The target is a SnoaL-like domain-containing protein.

Target sequence: MTAGAGDAAPATGPGGAQAVDKALRARSAREVFDDHLRLAAEHRFAEDLSRNVSPSCVVLERRGVFRGHAGVGELARLLEEELPGARYAYTNRLVEGRVAFLEWTAQVEGVRVRDGADSFLIEQGWIVAQTIHYTLERVDGGADRPAGP

Starting antibody Fv, with the heavy chain (HC) and light chain (LC) each numbered sequentially: VH: DVQLQESGPSLVKPSQTLSLTCSVTGDSFAAYPWSWIRKFPGNRLEYMGYVKYDGSTYYNPSLKSRISITRDTSKNQYYLDLNSVTTEDTATYYCANEWGEYWGQGTLVTVSA VL: DIVLTQSPATLSVTPGNSVSLSCRASQSIRRRLHWYQQKSHESPRLLIKYAWRRMSGIPSRFRGRGRGTRFRLSINSVETEDFGMYFCQQRYSKNPTFGGGTKLEIK

Here is the predicted structure of the unmutated complex.
């Protein structure tokens, strides 16, 4: 249930907010990674940023370097533009020490990714660095392709 | 959890500048471009523009000569200034993130003498 | 600018029946069409992104389809809470535009 995904009724007082943050920073790399994937799959980007992504995070991918929450936000927008409304599948996930690895696929009509791969560096309850690789493939155009201008 | 709240005057005189503030709570201020949208009497919606965390902007060409959208990253606020208003600028003004996922409650601004 | 034409302007329906709302674009916008609901005295609520993807928490009775220039929003078995305005929006061009809306009202 999507309402239940943010189901931690957060502690609301000043002491409660500090306790929640302290608990988040104490999580293992596996806990951070699993929470990140869950929130990403549920399209809960704002919660993912606040819970899992360091304000100084760097993401490296084919377009260059994206920094902080602003950079991650821009990259999320770019991915949505490339794969509008795509459904993602996580096909392999590994965690060892501070490092996580994800393989994924995605498909939307006309475009797919078969080779998605991300690596993550996770420290003190934060994703602090990520790399992303994927190749966009045009799928053989079906009847649903829009007539171009 | 992201919450947005518009604030500002509900009445503005013609030829004046309409100025509104949107306050954003939550940890997402850096991540989104922040937009203004207005709804005219008769239910017509108009996208006005956005500002990004780095201060860069986009404005609807129909408003470009009159509009300014700015932000204050220390307060998690962004602002609309619309110059030289007329009665045709009477509308309910909404702040929202660029993707339309979070909206303020809206504030009615009436432009009349 | 890309013009979105919504039809009908008003759609009267008895709760329990199904309806389909139309949005037509003046040029191809591929699947970059989004649907909003706005009830009286409320802010717009994003229902569907990219023609078909329901937002988290949106009931499955809402279904979007279409690509190119023709799009539809279907509501199966309309419930009393579904009455209100429905707007389509394109985000294909740099200047997003909205359709004129369809009012869904009780018959």
């Amino acid at each position: 249930m999507t309402a239940g995904a943010g189901d931690a009724a957060p502690a609301t007082g000043p002491g409660g907010a500090q306790a929640v943050d302290k608990a988040l920073r104490a999580r293992s790399a596996r806990e951070v990674f699993d929470d990140h994937l869950r929130l990403a799959a549920e399209h809960r980007f704002a919660e993912d940023l606040s819970r899992n992504v360091s304000p100084s995070c760097v993401v490296l991918e084919r377009r260059g370097v994206f920094r902080g929450h602003a950079g991650v936000g821009e990259l999320a927008r770019l991915l949505e533009e490339e794969l509008p409304g795509a459904r993602y599948a996580y096909t392999n996930r590994l965690v060892e020490g501070r490092v996580a690895f994800l393989e994924w696929t995605a498909q939307v009509e006309g475009v797919r990714v078969r080779d998605g791969a991300d690596s993550f560096l996770i420290e003190q309850g934060w994703i602090v660095a990520q790399t992303i690789h994927y190749t966009l493939e045009r799928v053989d155009g079906g009847a649903d392709r829009p007539a171009g201008p | 959890d992201v919450q947005l709240q518009e604030s500002g005057p509900s009445l503005v005189k013609p030829s004046q500048t309409l100025s509104l503030t949107c306050s954003v709570t939550g940890d997402s201020f850096a991540a989104y471009p922040w937009s203004w949208i207005r709804k005219f009497p008769g239910n017509r919606l108009e996208y006005m523009g956005y500002v990004k965390y780095d201060g860069s902007t986009y404005y609807n060409p129909s408003l470009k000569s009159r509009i300014s959208i700015t932000r204050d990253t220390s307060k998690n606020q962004y602002y609309l200034d619309l110059n030289s208003v007329t009665t045709e600028d009477t509308a309910t003004y909404y702040c929202a993130n660029e993707w339309g996922e979070y909206w303020g409650q809206g504030t009615l601004v009436t432009v009349s003498a | 600018d890309i013009v979105l034409t919504q039809s009908p302007a008003t759609l009267s329906v008895t709760p329990g029946n199904s309806v389909s709302l139309s949005c037509r674009a003046s040029q191809s916008i591929r699947r970059r069409l989004h649907w909003y609901q706005q009830k009286s005295h409320e802010s717009p609520r994003l229902l569907i992104k990219y023609a078909w993807r329901r937002m988290s928490g949106i009931p499955s009775r809402f279904r979007g389809r279409g690509r190119g220039t023709r799009f539809r929003l279907s509501i199966n078995s309309v419930e009393t809470e579904d009455f209100g305005m429905y707007f389509c929006q394109q985000r294909y061009s740099k200047n997003p535009t909205f359709g004129g809306g369809t009012k869904l009202e009780i018959k």

All structures and binding effects described here are computed predictions, not measurements.

## Design 1

The substitutions are lysine in place of HC Tyr102, which grazes target Ala46, and serine in place of LC Arg53, which hydrogen-bonds to target His43 and the backbone of Gly85 and Ala86. (Residues without an HC or LC label are always the target's.) Predicted affinity is greatly reduced. No reliable pose emerges, but serine is probably too short to keep the arginine's bonds. The starting design remains the current lead.

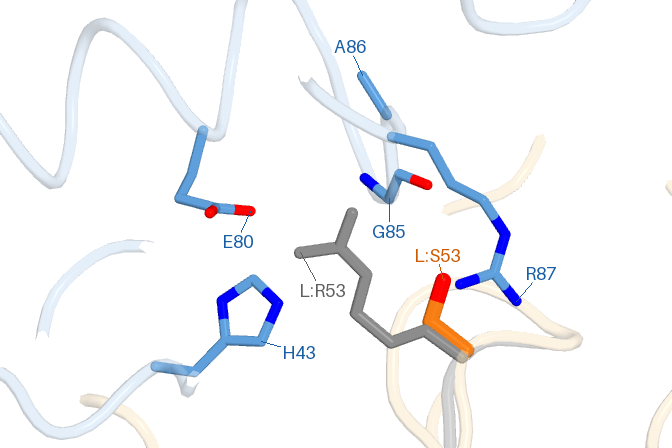
Serine in place of LC Arg53, overlaid on the earlier pose near His43, Gly85 and Ala86, with the old side chain gray, the new one orange and target residues blue. The close-ups each come from a single predicted structure, whose polar contacts are dashed; the discussion ignores those that don't recur across predictions.

## Design 2

This design has glutamate in place of HC Asp27, tyrosine in place of LC Arg31 and leucine in place of LC Arg32. The old residues respectively touch Ser50, form a salt bridge with Glu109 and hydrogen-bond to the Glu81 backbone. When these substitutions are introduced, modelled binding improves, and this becomes the current lead.

The pose shifts, with HC Glu27 still against Ser50. LC Tyr31 hydrogen-bonds to the Pro84 backbone and rests on Pro84 and Glu109, while LC Leu32 also meets Pro84. LC Arg53 loses its bond to Ala86. Covering the nonpolar proline ring plausibly outweighs the lost polar contacts, although no substitution can be credited alone.

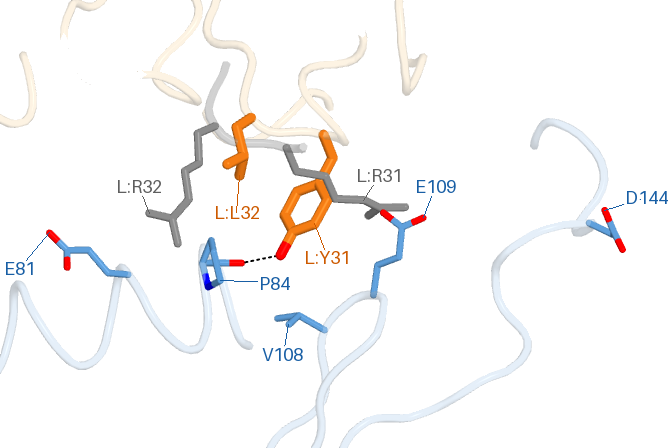
Tyrosine and leucine in place of LC Arg31 and LC Arg32, near Glu81, Pro84 and Glu109.

## Design 3

Histidine in place of HC Ala30 and phenylalanine in place of HC Tyr53 accompany valine in place of LC Tyr50. Both HC residues touch Ala70, and the alanine also meets His69. LC Tyr50 hydrogen-bonds to Glu80 and lies against Glu80, Pro84 and Gly85. The binder is predicted to hold the target far more loosely than the current lead does. Its placement is uncertain, though valine could supply neither the broad ring nor the hydroxyl of LC Tyr50.

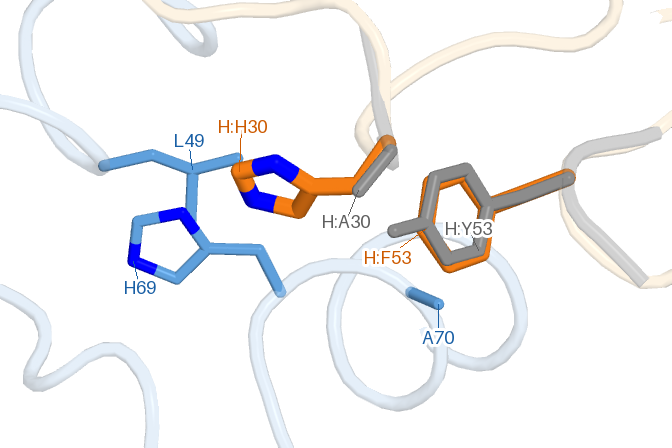
Histidine and phenylalanine in place of HC Ala30 and HC Tyr53, overlaid on the earlier pose near Leu49, His69 and Ala70.

## Design 4

Aspartate returns in place of HC Glu27, which touches Ser50, and histidine goes in place of HC Pro33, which touches Arg77. With these substitutions, computed binding goes up, and the design becomes the current lead.

HC Asp27 hydrogen-bonds to Ser50 and, through its backbone, to His69. HC His33 hydrogen-bonds to Arg77, which also gains a salt bridge with HC Glu98, and HC Trp99 now reaches Glu80. HC Lys52 loses its salt bridge with Glu74 but no longer sits near the like-charged Arg77. Better pairing of that arginine is a likely contributor, though the two substitutions are not separated.

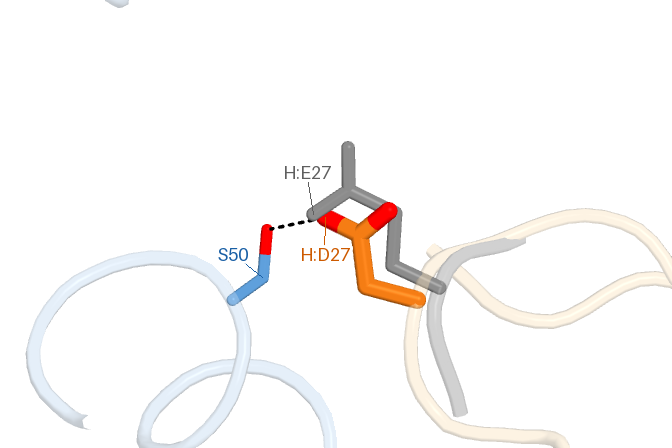
Aspartate in place of HC Glu27, beside Ser50.

## Design 5

This design carries asparagine in place of HC Ala30, which meets His69 and Ala70, and tryptophan in place of HC Tyr32, which rests on Phe45. The pair is expected to leave the binder attached much less tightly. The modelled complex is unreliable, but either larger side chain may fit poorly against these target helices.

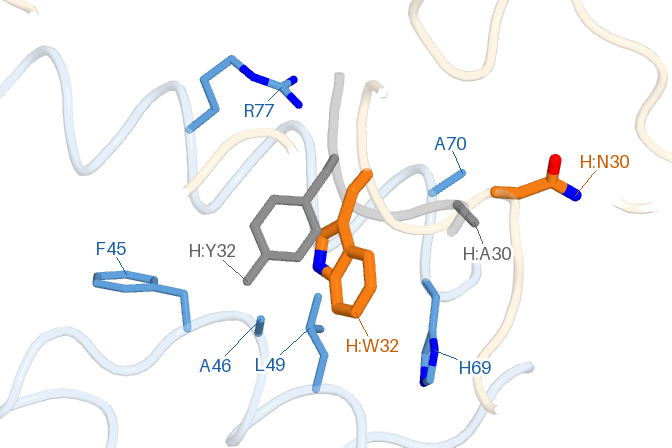
Asparagine and tryptophan in place of HC Ala30 and HC Tyr32, near Phe45, His69 and Ala70.

## Design 6

The substitutions are leucine in place of HC Ala30, arginine in place of LC Tyr31 and isoleucine in place of LC Arg53. The alanine touches His69 and Ala70, the tyrosine bonds to Pro84, and the arginine bonds to His43 and Gly85. Predicted affinity is sharply reduced.

HC Leu30 keeps only Ala70, LC Arg31 skims Gly85, and LC Ile53 touches His43 without bonding. The lost hydrogen bonds may matter more than the contacts gained elsewhere, between HC Lys52 and Glu74 and between LC Arg67 and Arg145.

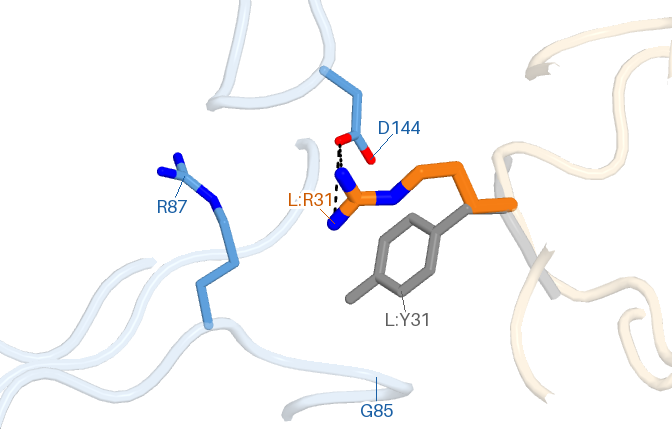
Arginine in place of LC Tyr31 near Gly85, Arg87 and Asp144, with the old binder overlaid on the new pose.

## Design 7

Proline in place of HC Ala30 joins arginine in place of HC Glu98 and histidine in place of LC Tyr31. These alter the contacts with His69 and Ala70, the salt bridge to Arg77 and the bond to Pro84, respectively. When they enter the current lead, modelled binding declines steeply. No dependable pose is found, but a positive charge facing Arg77 is a plausible liability.

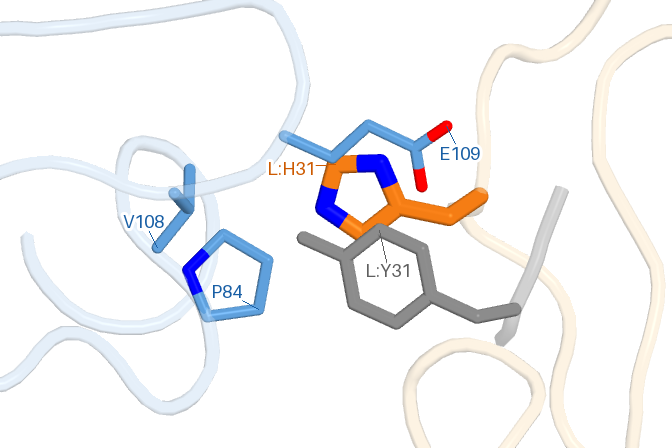
Histidine in place of LC Tyr31, near Pro84, Val108 and Glu109.

## Design 8

Glutamate goes in place of HC Ala31, which touches Phe45 and bonds through its backbone to Arg77. With it come arginine in place of HC Glu98, another partner of Arg77, and glutamine in place of LC Arg53, the partner of His43 and Gly85. The binder's predicted hold is far looser than the current lead's. The new contacts are uncertain. Burying a carboxylate against Phe45 and reversing the charge beside Arg77 could each be costly.

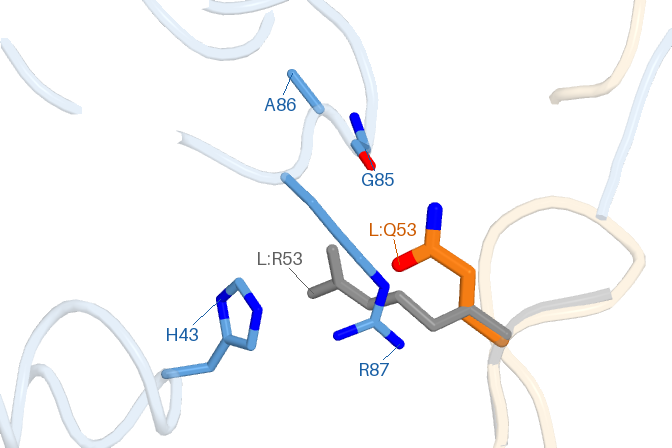
Glutamine in place of LC Arg53, overlaid on the earlier pose near His43 and Gly85.

## Design 9

This design has leucine in place of HC Tyr53, which rests on Ala70, and isoleucine in place of LC Arg53, which bonds to His43 and Gly85. With both made, computed binding goes down.

HC Leu53 hardly reaches Ala70, and LC Ile53 merely lies against Gly85. The pose shifts, taking HC Asp27's bond to Ser50 with it, along with the contacts of HC Ala30 with His69 and HC Ala31 with Phe45. The replaced residues may therefore help position the wider interface.

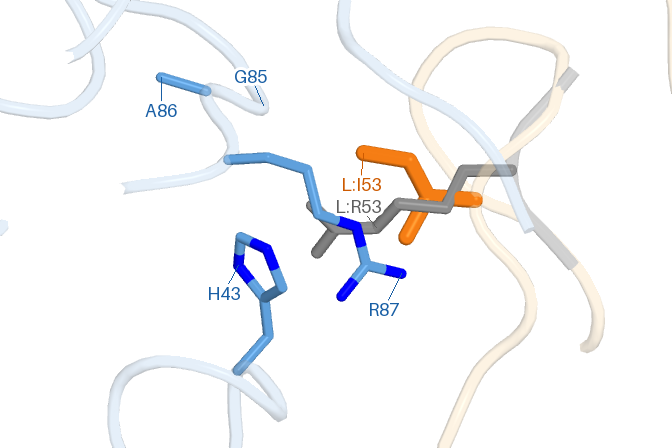
Isoleucine in place of LC Arg53, near His43 and Gly85.

## Design 10

Glycine in place of HC Ala30 and lysine in place of HC Tyr53 alter residues that touch Ala70. Phenylalanine in place of LC Tyr50 alters the partner of Glu80, Pro84 and Gly85. Together they are expected to leave the target much less tightly bound. The binder cannot be placed with confidence. Loss of the hydroxyl that bonds to Glu80, or of packing around Ala70, could be responsible.

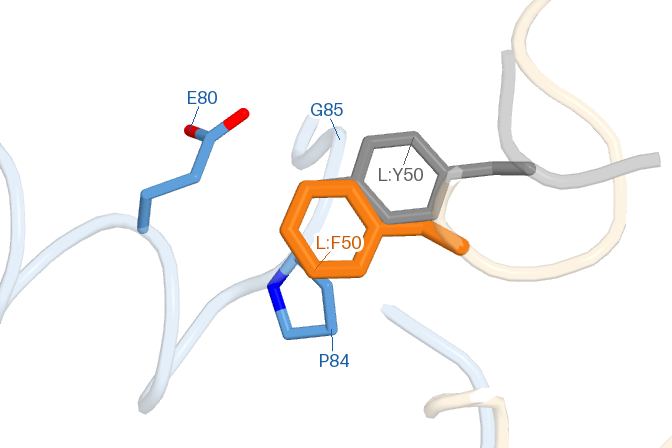
Phenylalanine in place of LC Tyr50, near Glu80, Pro84 and Gly85.

## Design 11

The substitutions are arginine in place of LC Tyr31 and tyrosine in place of LC Leu32. Both old residues lie against Pro84, and LC Tyr31 bonds to its backbone. Predicted affinity is reduced.

LC Tyr32 still touches Pro84, but LC Arg31 leaves it for a salt bridge with Glu109. LC Arg53 gains one with Glu80, while HC Tyr53, HC Trp99 and LC Trp52 lose contact with Ala70, Glu80 and Ala147, respectively. The added charge pairs apparently do not repay the lost packing.

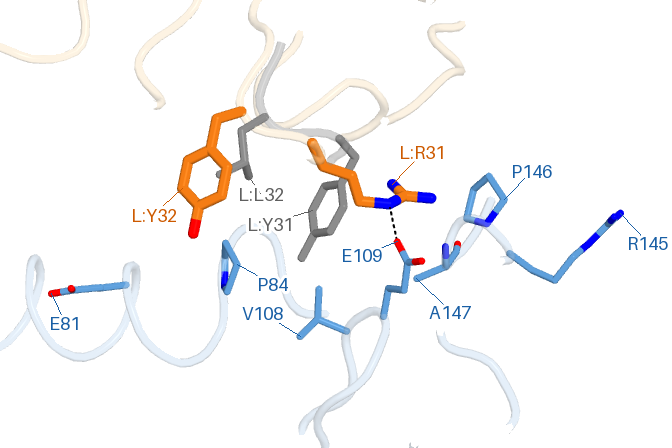
Arginine and tyrosine in place of LC Tyr31 and LC Leu32, near Glu81, Pro84 and Glu109.

## Design 12

Threonine goes in place of HC Ser28, which grazes Ala46 and Leu49, and phenylalanine in place of LC Tyr31, which covers and bonds to Pro84. When these are introduced, modelled binding holds steady, and the current lead is retained.

HC Thr28 settles against Ala46 and Leu49, and LC Phe31 against Pro84, Val108 and Glu109. This extra packing may offset the loss of the Pro84 hydrogen bond and of the salt bridge between LC Arg67 and Glu109.

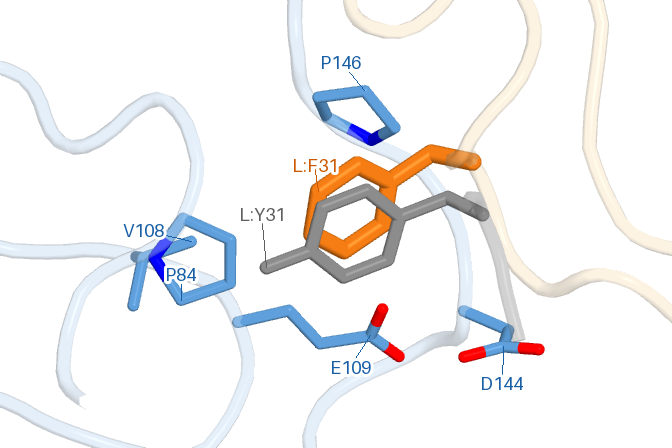
Phenylalanine in place of LC Tyr31, near Pro84, Val108 and Glu109.

## Design 13

This design combines glutamine in place of HC Asp27, leucine in place of LC Tyr31 and glycine in place of LC Tyr50. The old side chains hydrogen-bond to Ser50, Pro84 and Glu80, respectively. The binder is predicted to grip the target far more loosely than the current lead does. No trustworthy pose results, but removing both aromatic rings from Pro84 probably contributes.

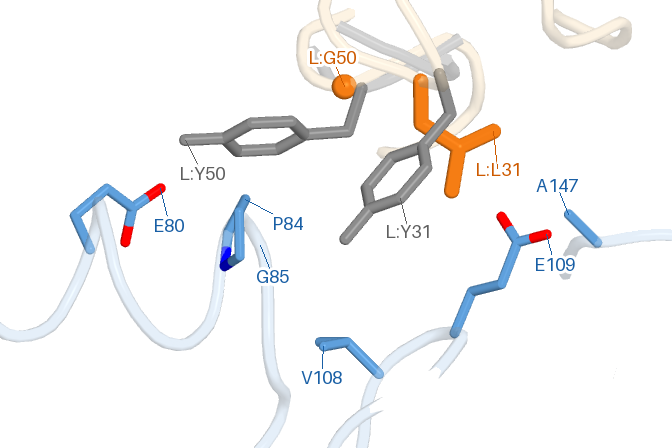
Leucine and glycine in place of LC Tyr31 and LC Tyr50, overlaid on the earlier pose near Glu80, Pro84 and Gly85.

## Design 14

Leucine goes in place of HC Ala31, which contacts Phe45 and Arg77, and tyrosine in place of LC Trp52, which spans Ala147, Gly148 and Pro149. With this pair, computed binding goes down markedly. The resulting geometry is uncertain. Leucine may crowd Phe45, and tyrosine may cover less of the target's tail than tryptophan does.

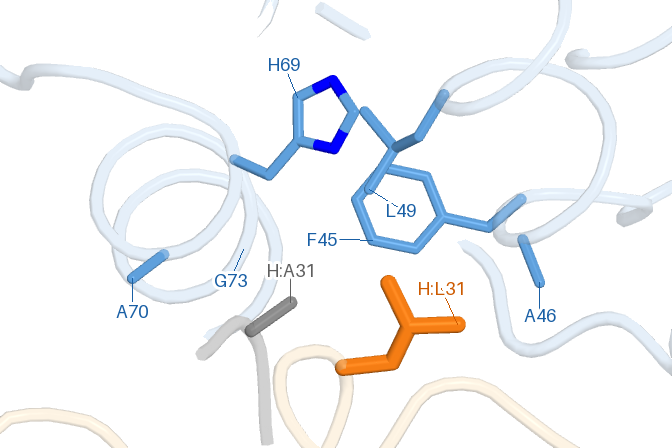
Leucine in place of HC Ala31, near Phe45, His69, Ala70 and Gly73.

## Design 15

The substitutions are valine in place of HC Tyr32, which rests on Phe45, and tryptophan in place of HC Glu98, which pairs with Arg77. They are expected to leave the binder attached far less tightly. Without a reliable pose, the likely explanation is the combined loss of an aromatic contact and a salt bridge.

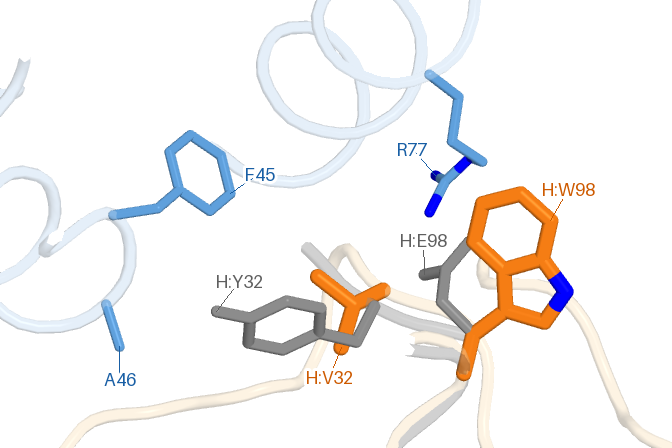
Valine and tryptophan in place of HC Tyr32 and HC Glu98, overlaid on the earlier pose near Phe45, Ala46 and Arg77.

## Design 16

Glycine goes in place of HC Glu98, the partner of Arg77, and arginines go in place of LC Tyr31 and LC Leu32, which both touch Pro84. Predicted affinity is greatly reduced. The contacts cannot be assigned, but the design gives up the acid facing Arg77 and restores charged residues that probably suit Pro84 less well.

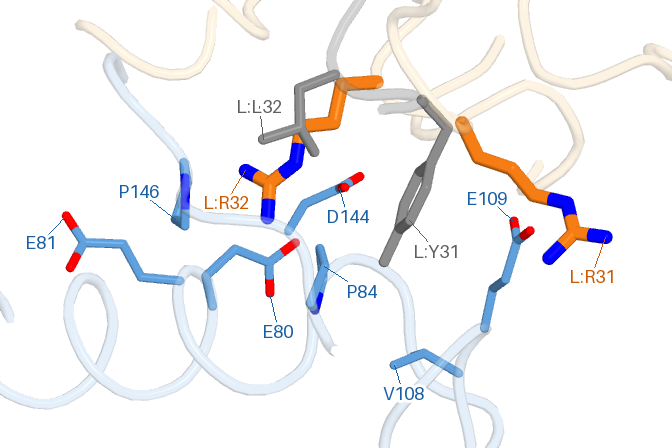
Arginines in place of LC Tyr31 and LC Leu32, near Glu81, Pro84 and Glu109.

## Design 17

This design has asparagine in place of HC Tyr53, which touches Ala70, and arginine in place of LC Tyr31, which covers and bonds to Pro84. When they enter the current lead, modelled binding declines steeply.

HC Asn53 only brushes Arg77, as LC Arg31 does Glu109. In the shifted pose, HC Asp27 loses its bonds to Ser50 and His69. New hydrogen bonds from HC Ser28 to His69 and from LC Arg53 to the Ala41 backbone seem insufficient to replace these and the aromatic packing.

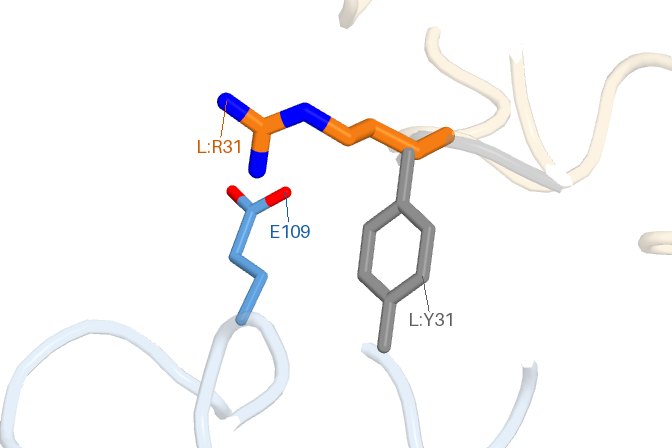
Arginine in place of LC Tyr31 near Glu109, with the old binder overlaid on the new pose.

## Overall best design

Design 4 is the best overall, with predicted binding far stronger than the starting design's. It carries histidine in place of HC Pro33, tyrosine in place of LC Arg31 and leucine in place of LC Arg32, with HC Asp27 restored.

Final sequence: VH: DVQLQESGPSLVKPSQTLSLTCSVTGDSFAAYHWSWIRKFPGNRLEYMGYVKYDGSTYYNPSLKSRISITRDTSKNQYYLDLNSVTTEDTATYYCANEWGEYWGQGTLVTVSA VL: DIVLTQSPATLSVTPGNSVSLSCRASQSIRYLLHWYQQKSHESPRLLIKYAWRRMSGIPSRFRGRGRGTRFRLSINSVETEDFGMYFCQQRYSKNPTFGGGTKLEIK

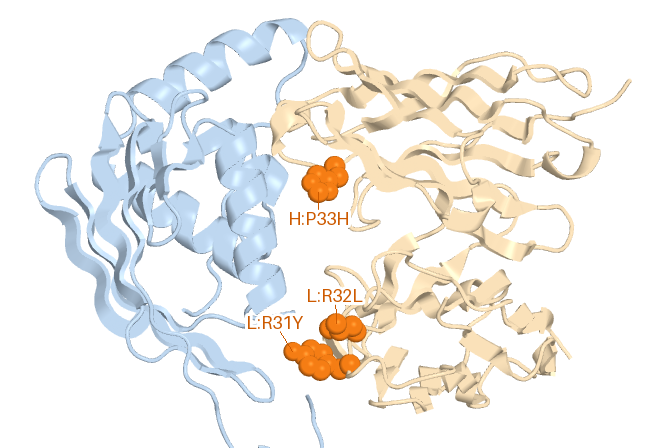
The whole final complex, with the target pale blue, the binder pale orange and side chains that differ from the start as orange spheres.

## What the target wants

Because every design changes several residues, preferences at single positions are inferences. Around the Pro84 and Gly85 loop, the predictions favor aromatic and nonpolar packing: tyrosine or perhaps phenylalanine at LC 31, leucine at LC 32, and tyrosine at LC 50, which also bonds to Glu80. Nearby, they favor LC Arg53 for hydrogen bonds to His43 and Gly85, and the broad ring of LC Trp52 over Ala147 to Pro149.

Along the target's helices, they favor surrounding Arg77 with a hydrogen-bonding HC His33, an acidic HC Glu98 and an aromatic HC Trp99. HC Asp27 supplies bonds to Ser50 and His69, while the small HC Ala30 and HC Ala31 and the aromatic HC Tyr32 and HC Tyr53 cover Phe45, His69 and Ala70.

The predictions disfavor designs that remove the acid at HC 98, replace either of those alanines, shorten LC Arg53, or trade packing on Pro84 for arginine at LC 31, even when that offers a salt bridge to Glu109.